Interviewer: What surface does the binder cover on EspC, the type VII ESX excreted virulence factor from Saccharopolyspora shandongensis?

Designer: A long, mostly helical face, where hydrophobic side chains alternate with glycines and some polar groups. Everything we say about structure and binding comes from computed models, not measurements.

Interviewer: The target sequence is MDRVSVDSGHIARTAKALRDVAEGMRSSGDQFAGGFQGNGYGNLPESDEATAQTWAVVQAVLDGVRGQADELLKHADALDRQASDYRSAENHAEQAATRLGLGQ

The starting binder, our first baseline, has 80 residues: DDDDDDDDRLEKLVKVQIAIAKHRIAFLPELLKKMNEVKKAAKEDPEEWRKKLKELIKLVKTNGAESRDLWNEKMKELEQ

A model of the two together, with the target as the first chain:
């Protein structure tokens, strides 16, 4: 299963895995916030402390999730650039071989 | 010495970040389920609601601290 060969295909799959995880993190964060905010328990004055403590939990979780998602996307962008560079080099080599008549 | 070591380090960093991220988001459905339990308790037993909310906040802080410690440990190993 783990036949790792560093090539443009492996790099692109790793970048895709990062983007899939980052998208999943944002979706899970949105579902979490929506499940809480959509039917909050009200805005009564005597509930202000409980509401503030619960909202602080939501904000802390969302900040952590979004921060990690941003880091994963930055790494995915870097990997996508590497994969694109390798693929461009492969295409240029193929075009050069075709022009030299080695393709047939 | 080799440029392959830098690429290998990047792949290891990415795999660690994915594992930590997956661990963190796996917590969110459980957290939401427990928050819904707190909301239900608040409608039926306000004293139990406050107690359950306090336990929930402690659980979230503990999980966040564990994930941050694991991340820092792995990042320190990679920078060695």
């Amino acid at each position: 299963m783990d036949r790792v060969s560093v090539d443009s295909g492996h790099i692109a799959r790793t970048a895709k895995a990062l983007r899939d995880v980052a998208e999943g993190m944002r979706s899970s964060g949105d579902q979490f916030a929506g499940g809480f905010q959509g039917n909050g328990y009200g805005n009564l004055p005597e509930s202000d402390e409980a509401t503030a403590q619960t909202w602080a939990v939501v904000q802390a979780v969302l900040d952590g999730v979004r921060g990690q998602a941003d880091e994963l996307l930055k790494h995915a962008d870097a990997l996508d650039r590497q994969a694109s560079d390798y693929r461009s080099a492969e295409n240029h080599a193929e075009q050069a071989a075709t022009r030299l008549g080695l393709g047939q | 010495d080799d440029d392959d070591d830098d690429d290998d380090r990047l792949e290891k960093l990415v795999k660690v970040q994915i594992a930590i991220a997956k661990h963190r988001i796996a917590f969110l459905p459980e957290l939401l389920k427990k928050m819904n339990e707190v909301k239900k308790a608040a409608k039926e037993d306000p004293e139990e609601w406050r107690k359950k909310l306090k336990e929930l906040i402690k659980l979230v802080k503990t999980n966040g601290a564990e994930s941050r410690d694991l991340w820092n440990e792995k990042m320190k190993e990679l920078e060695q």

Swaps are always in the binder, and the residues they touch are the target's. Round one pairs Ile18Tyr and Leu28Thr in the first helix. Ile18 rests against Ala17, Leu18 and Val21, and Leu28 against Ser28.

Designer: The modelled interface deteriorates, and the binder has no reliable placement. Tyrosine may crowd its site, or threonine may cover too little.

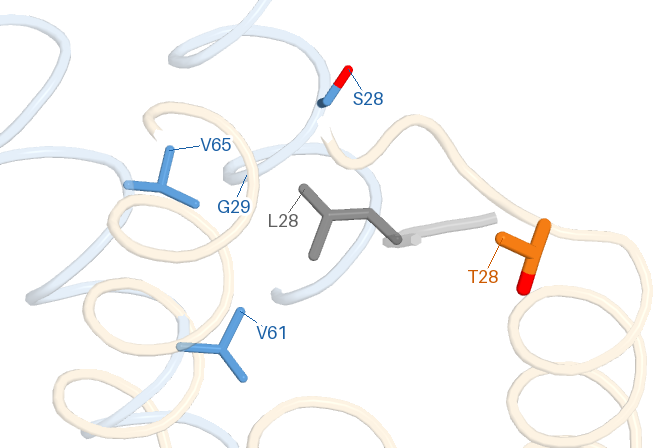
Leu28Thr overlaid on the earlier pose near target Ser28 and Val61, with the old side chain gray, the new one orange and target residues blue. In every panel, a dashed line is a polar contact in that particular model; the text follows the consensus of the predictions, so the two can differ.

Interviewer: What about Lys39Val with Trp49Val? Lys39 lies against Phe36 and hydrogen-bonds to its backbone, while Trp49, in the second helix, touches Ala50.

Designer: The pair is predicted to be neutral, so the baseline stays. The binder sits differently, with Val39 on Phe32 and Gly35, and Val49 on Phe36. New hydrophobic contacts may offset the lost bond.

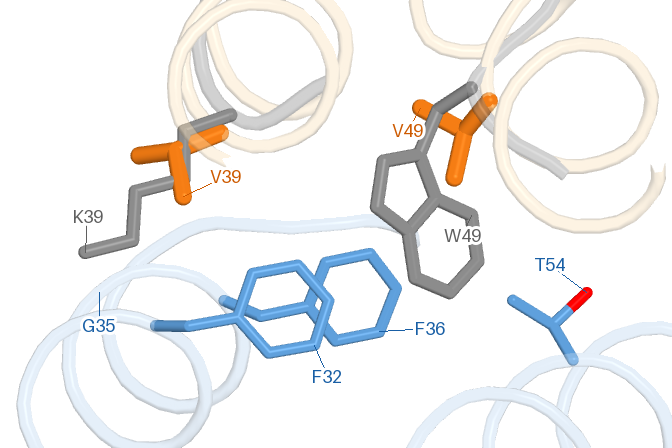
Lys39Val and Trp49Val near target Phe32, Gly35 and Phe36, with the old binder overlaid on the new pose.

Interviewer: And Glu11Val? Glu11 touches His10 and hydrogen-bonds to it.

Designer: It comes out level in the prediction and isn't kept. Valine meets Thr14 instead, so that bond seems dispensable.

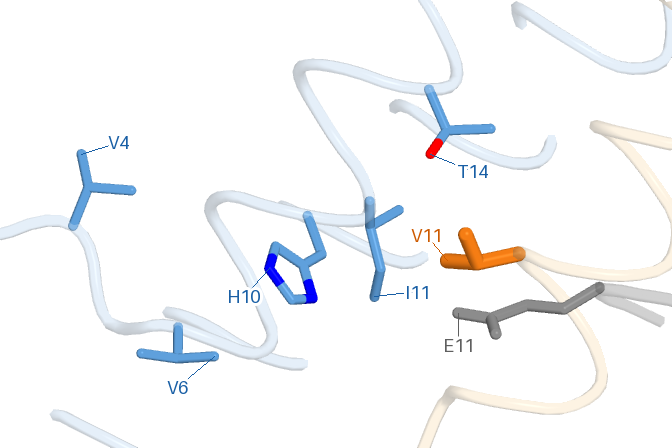
Glu11Val near target His10 and Thr14.

Interviewer: Val60Ala shortens a second-helix residue that leans on Val61.

Designer: The modelled interface improves, giving a new baseline. Alanine only grazes Val61, but the binder's Leu13 now reaches His75 and its Met35 reaches Gly35, while Glu11's bond and Lys39's packing go. Perhaps losing valine, a poor helix former, lets the binder settle.

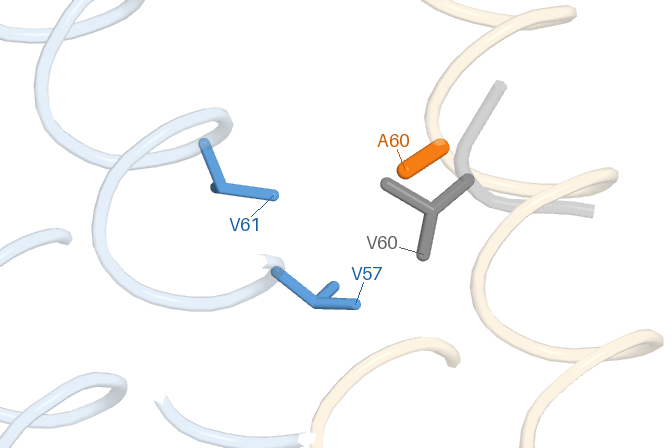
Val60Ala near target Val57 and Val61.

Interviewer: Next are Lys22Glu and Leu56Pro. Lys22 has no lasting contact, and Leu56 touches Val57.

Designer: They come out ahead in the prediction, and both are kept. Neither new residue holds the target, but the binder's Leu32 gains Phe36, Met35 gains Val57 and Val38 gains Thr54, while contacts with Gly35 and Tyr41 are lost. Proline tends to bend helices and might adjust the fit, though neither swap can be credited alone.

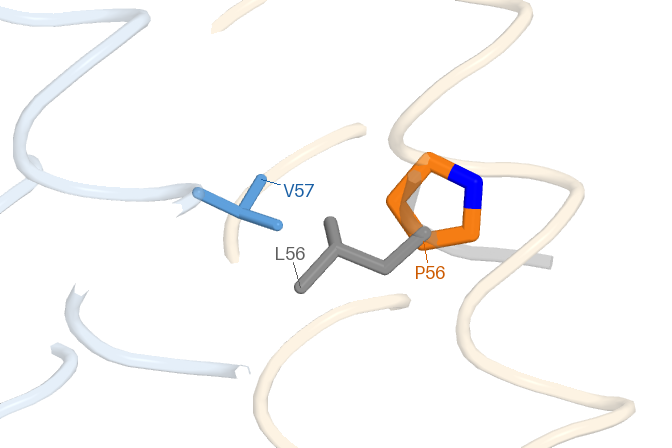
Leu56Pro near target Val57.

Interviewer: Then Gln17Lys with Ile20Val? Gln17 touches Leu18 and Leu72 and hydrogen-bonds to His75. Ile20 brushes Gln68.

Designer: This round is predicted to be beneficial, and both join the baseline. Lys17 leaves Leu18, keeps Leu72 and the bond, and also lies against His75. Val20 still brushes Gln68, and the binder's Asp7 gains His10. Lysine's long stem and polar tip plausibly suit this mixed patch, though the valine may contribute.

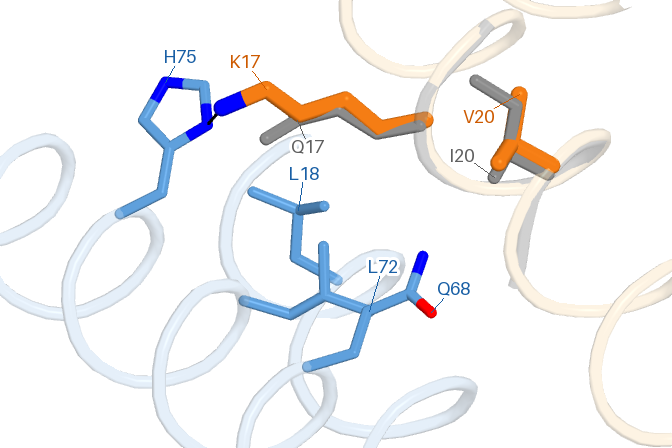
Gln17Lys and Ile20Val near target Leu18, Gln68, Leu72 and His75.

Interviewer: Arg50Pro changes a second-helix residue that forms a salt bridge with Glu49.

Designer: The modelled interface deteriorates sharply, so the baseline stands. Proline makes no stable contact, and the binder also loses its hold on His10 and Thr54. Losing the charge pair probably hurts, and helix distortion may add to it.

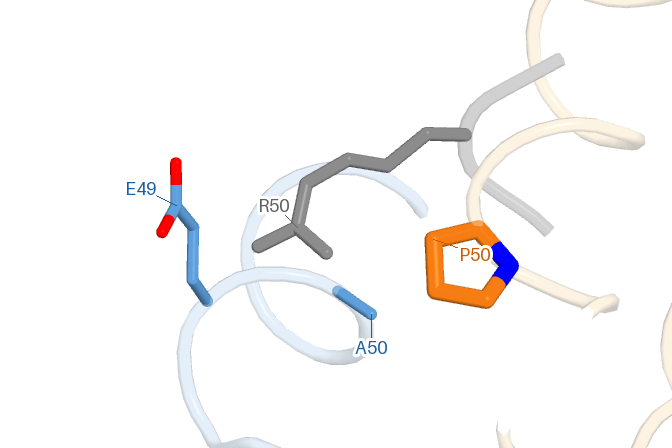
Arg50Pro near target Glu49 and Ala50.

Interviewer: How about Val14Gly and Leu53His? Val14 sits on Thr14 and Leu18, and Leu53 on Gln53.

Designer: They come out far behind in the prediction, with no dependable binding arrangement. Glycine removes packing and loosens helices, while histidine is more polar than leucine. Either could be responsible.

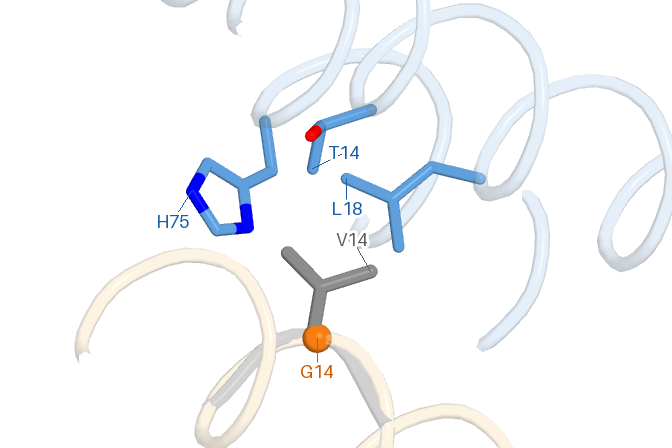
Val14Gly overlaid on the earlier pose near target Thr14 and Leu18.

Interviewer: Now Leu31Phe with Lys39Arg. Leu31 touches Phe32 and Val61, and Lys39 both touches Phe36 and bonds to its backbone.

Designer: Together they are predicted to be deleterious and are dropped. Phe31 adds Val57. Arg39 touches Phe36 and Tyr41, and bonds to the Gln37 and Gly38 backbone instead. The binder's Leu28 trades Phe32 for Val65, so the extra bulk may disturb the central fit.

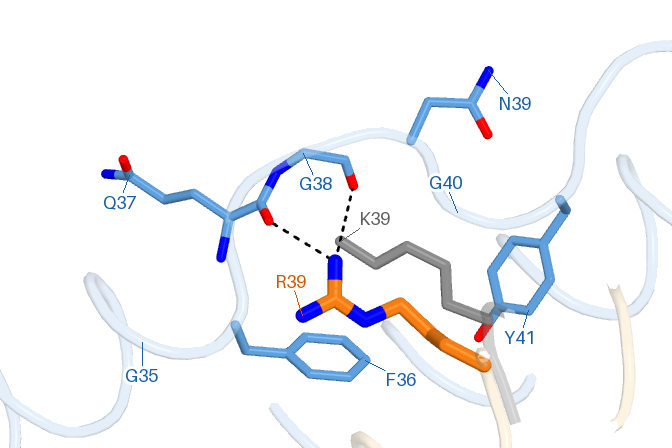
Lys39Arg near target Phe36, Gln37, Gly38 and Tyr41.

Interviewer: And Asp6Leu with Leu28Ile? Asp6 has no regular partner, and Leu28 covers Ser28 and Phe32.

Designer: That variant falls behind in the prediction. Leu6 skims Tyr86 and Ile28 keeps both partners, so the contacts don't explain it.

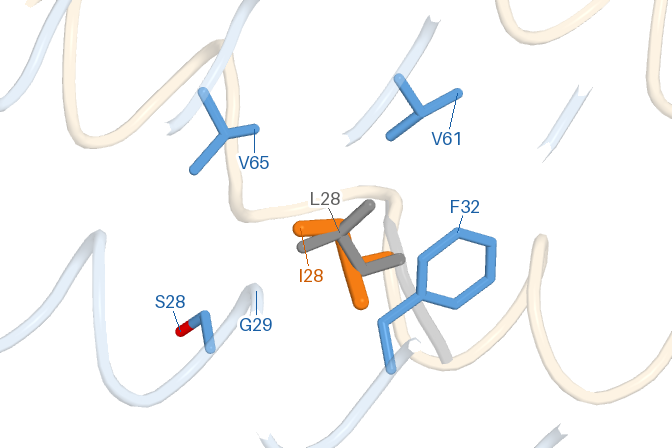
Leu28Ile near target Ser28 and Phe32.

Interviewer: Take Asn36Ala and Lys39Gln. Asn36 lightly touches Gly35 and Phe36, beside Lys39's backbone bond.

Designer: They are predicted to be strongly deleterious. Ala36 loses touch, and Gln39 only grazes Gly40, Tyr41 and Leu44. Losing the grip on Phe36 is a likely cause.

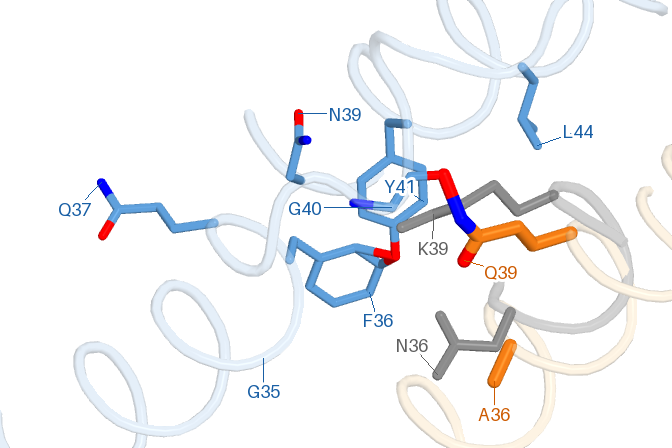
Asn36Ala and Lys39Gln near target Phe36, Gly40, Tyr41 and Leu44.

Interviewer: What of Asn36Asp with Arg50Tyr? Again Asn36 skims Gly35 and Phe36, and Arg50 pairs with Glu49.

Designer: Here the modelled interface deteriorates greatly. Asp36 brushes Asn39 and Tyr50 brushes Gln53. The salt bridge is gone, and the binder's Lys39 leaves Phe36 for the Asn39 backbone, so two anchors may be failing together.

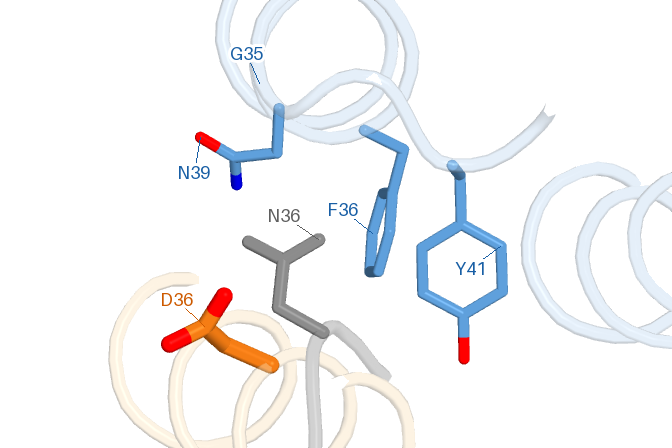
Asn36Asp near target Gly35, Phe36 and Asn39.

Interviewer: Glu11Val returns on the current baseline, where Glu11 hardly reaches His10.

Designer: Again it is predicted to be neutral and isn't kept. Valine takes over the His10 contact from the binder's Asp7, possibly an even trade.

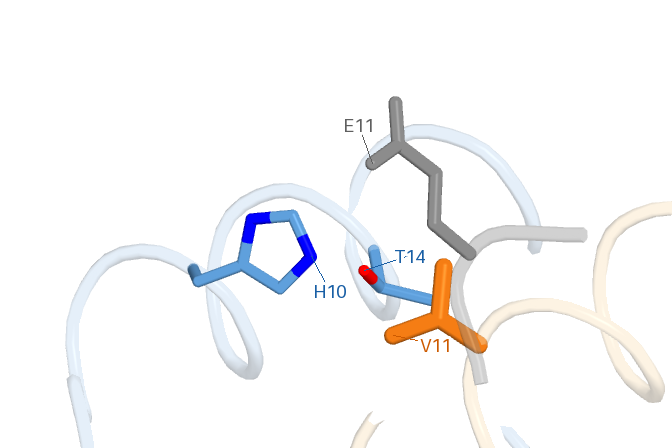
Glu11Val near target His10 and Thr14.

Interviewer: Lys39Gly alone removes the side chain that holds Phe36.

Designer: It comes out far behind in the prediction. The binder shifts, leaving Gly39 in faint contact with Gln31, Phe32 and Gly35. Valine was tolerated here, with a second swap and another pose, so some side-chain grip on this patch seems to matter.

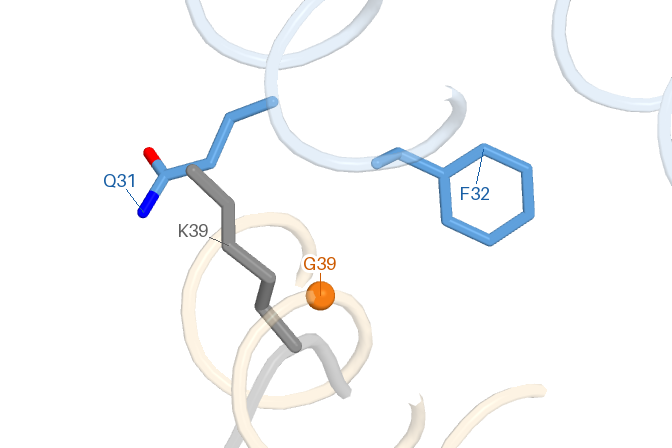
Lys39Gly near target Gln31 and Phe32, with the old binder overlaid on the new pose.

Interviewer: Consider Lys17Arg with Ile18Glu. Lys17 touches Leu72 and bonds to His75, and Ile18 touches Val21.

Designer: The modelled interface is essentially unchanged, as is the baseline. Arg17 keeps those contacts and adds Leu18, while Glu18 still meets Val21. Their carbon stems can presumably do the same packing.

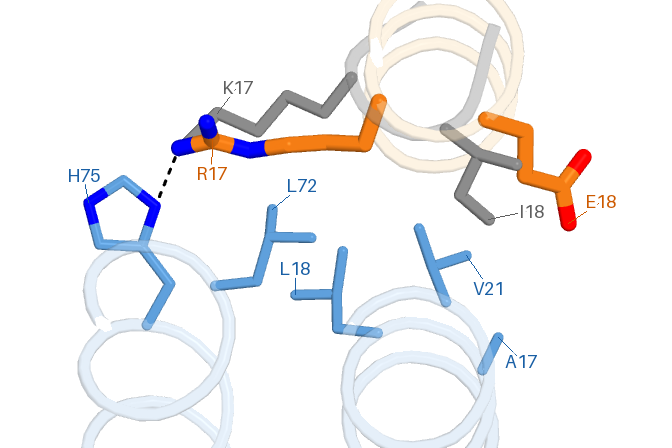
Lys17Arg and Ile18Glu near target Leu18, Val21, Leu72 and His75.

Interviewer: And Ala60Glu, where alanine just grazes Val61?

Designer: The prediction puts it level, so alanine stays. Glutamate lies against Val61, which suggests smallness isn't required. Like alanine, it favors helices more than valine does.

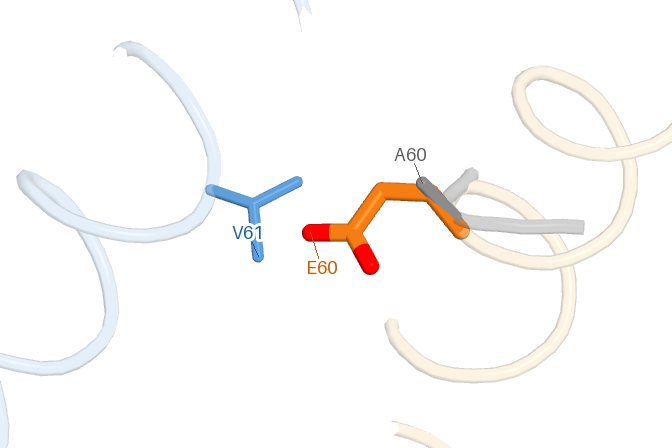
Ala60Glu near target Val61.

Interviewer: Asp7Tyr comes with Arg50Tyr. Asp7 touches His10, and Arg50 bridges to Glu49.

Designer: The combination is predicted to be deleterious. Tyr7 finds Val6 and Ile11, but Tyr50 has no lasting partner. Every replacement of Arg50 accompanies a setback, which points to the salt bridge.

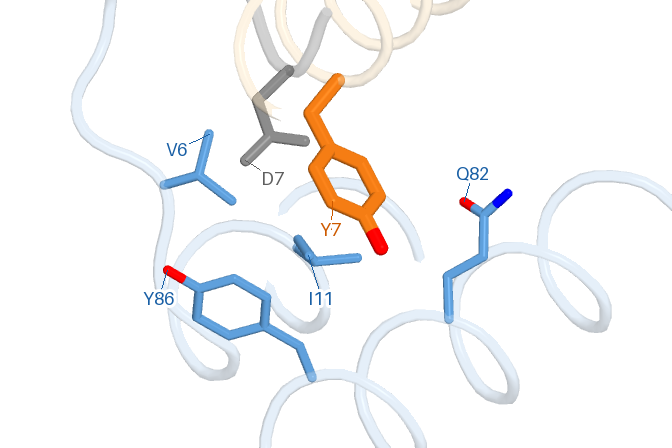
Asp7Tyr near target Val6 and Ile11, with the old binder overlaid on the new pose.

Interviewer: What does Leu32His do? Leu32 spans Phe32, Gly35 and Phe36.

Designer: The modelled interface deteriorates. Histidine keeps both phenylalanines but loses Gly35, and the binder's Lys39 loses its backbone bond. A flat, polar ring probably fits this greasy patch less well.

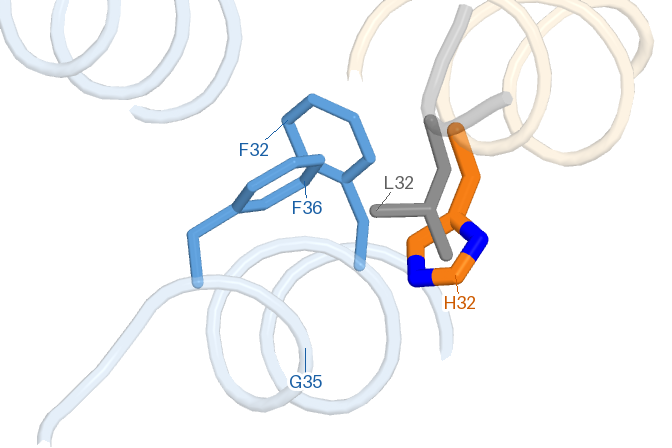
Leu32His near target Phe32, Gly35 and Phe36.

Interviewer: And Arg24Phe with Lys39Gly? Arg24 lies over Gly64, and Lys39 holds Phe36.

Designer: They finish far behind in the prediction. Phe24 adds Val65 and Gln68, and the binder's Asn36 bonds to the Gly35 and Gln37 backbone, but Gly39 only brushes Tyr41. Lys39Gly alone was also very costly, so the phenylalanine needn't be to blame.

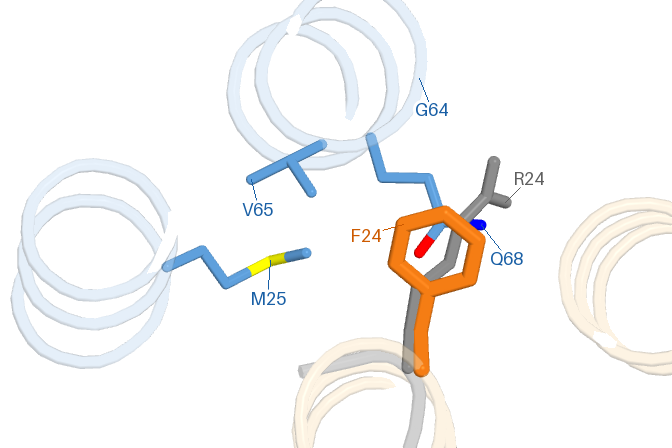
Arg24Phe near target Gly64, Val65 and Gln68.

Interviewer: Which design is best overall?

Designer: The round-six baseline, carrying Gln17Lys, Ile20Val, Lys22Glu, Leu56Pro and Val60Ala. It comes out far ahead of the start, with a confidently predicted interface: DDDDDDDDRLEKLVKVKIAVAEHRIAFLPELLKKMNEVKKAAKEDPEEWRKKLKEPIKLAKTNGAESRDLWNEKMKELEQ

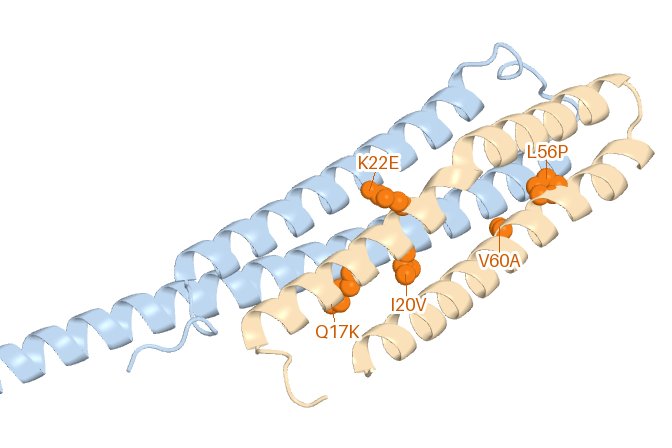
The final complex, with the target pale blue, the binder pale orange and changed side chains as orange spheres.

Interviewer: So what does this target want?

Designer: The predictions favor a hydrophobic stripe along the binder's first helix. Leu10 and Val14 cover the target's Thr14, Leu18 and Leu79. Ala21 and Ile25 cover Met25, and Leu28, Leu31, Leu32 and Met35 surround Phe32 and Phe36. From the second helix, Trp49, Leu53 and Ile57 cover the stretch from Glu49 to Val57, though several of these positions are untested alone.

They also favor three long, basic binder side chains: lysine or arginine at 17 for His75, lysine at 39 for Phe36 and its backbone, and arginine at 50 for Glu49. Position 11 is tolerant, and 60 does better with alanine or glutamate than valine. They argue against glycine at 39, histidine at 32 and losing Arg50, and, less certainly, against altering Val14 or Leu28. Extra contacts alone don't ensure better predicted binding.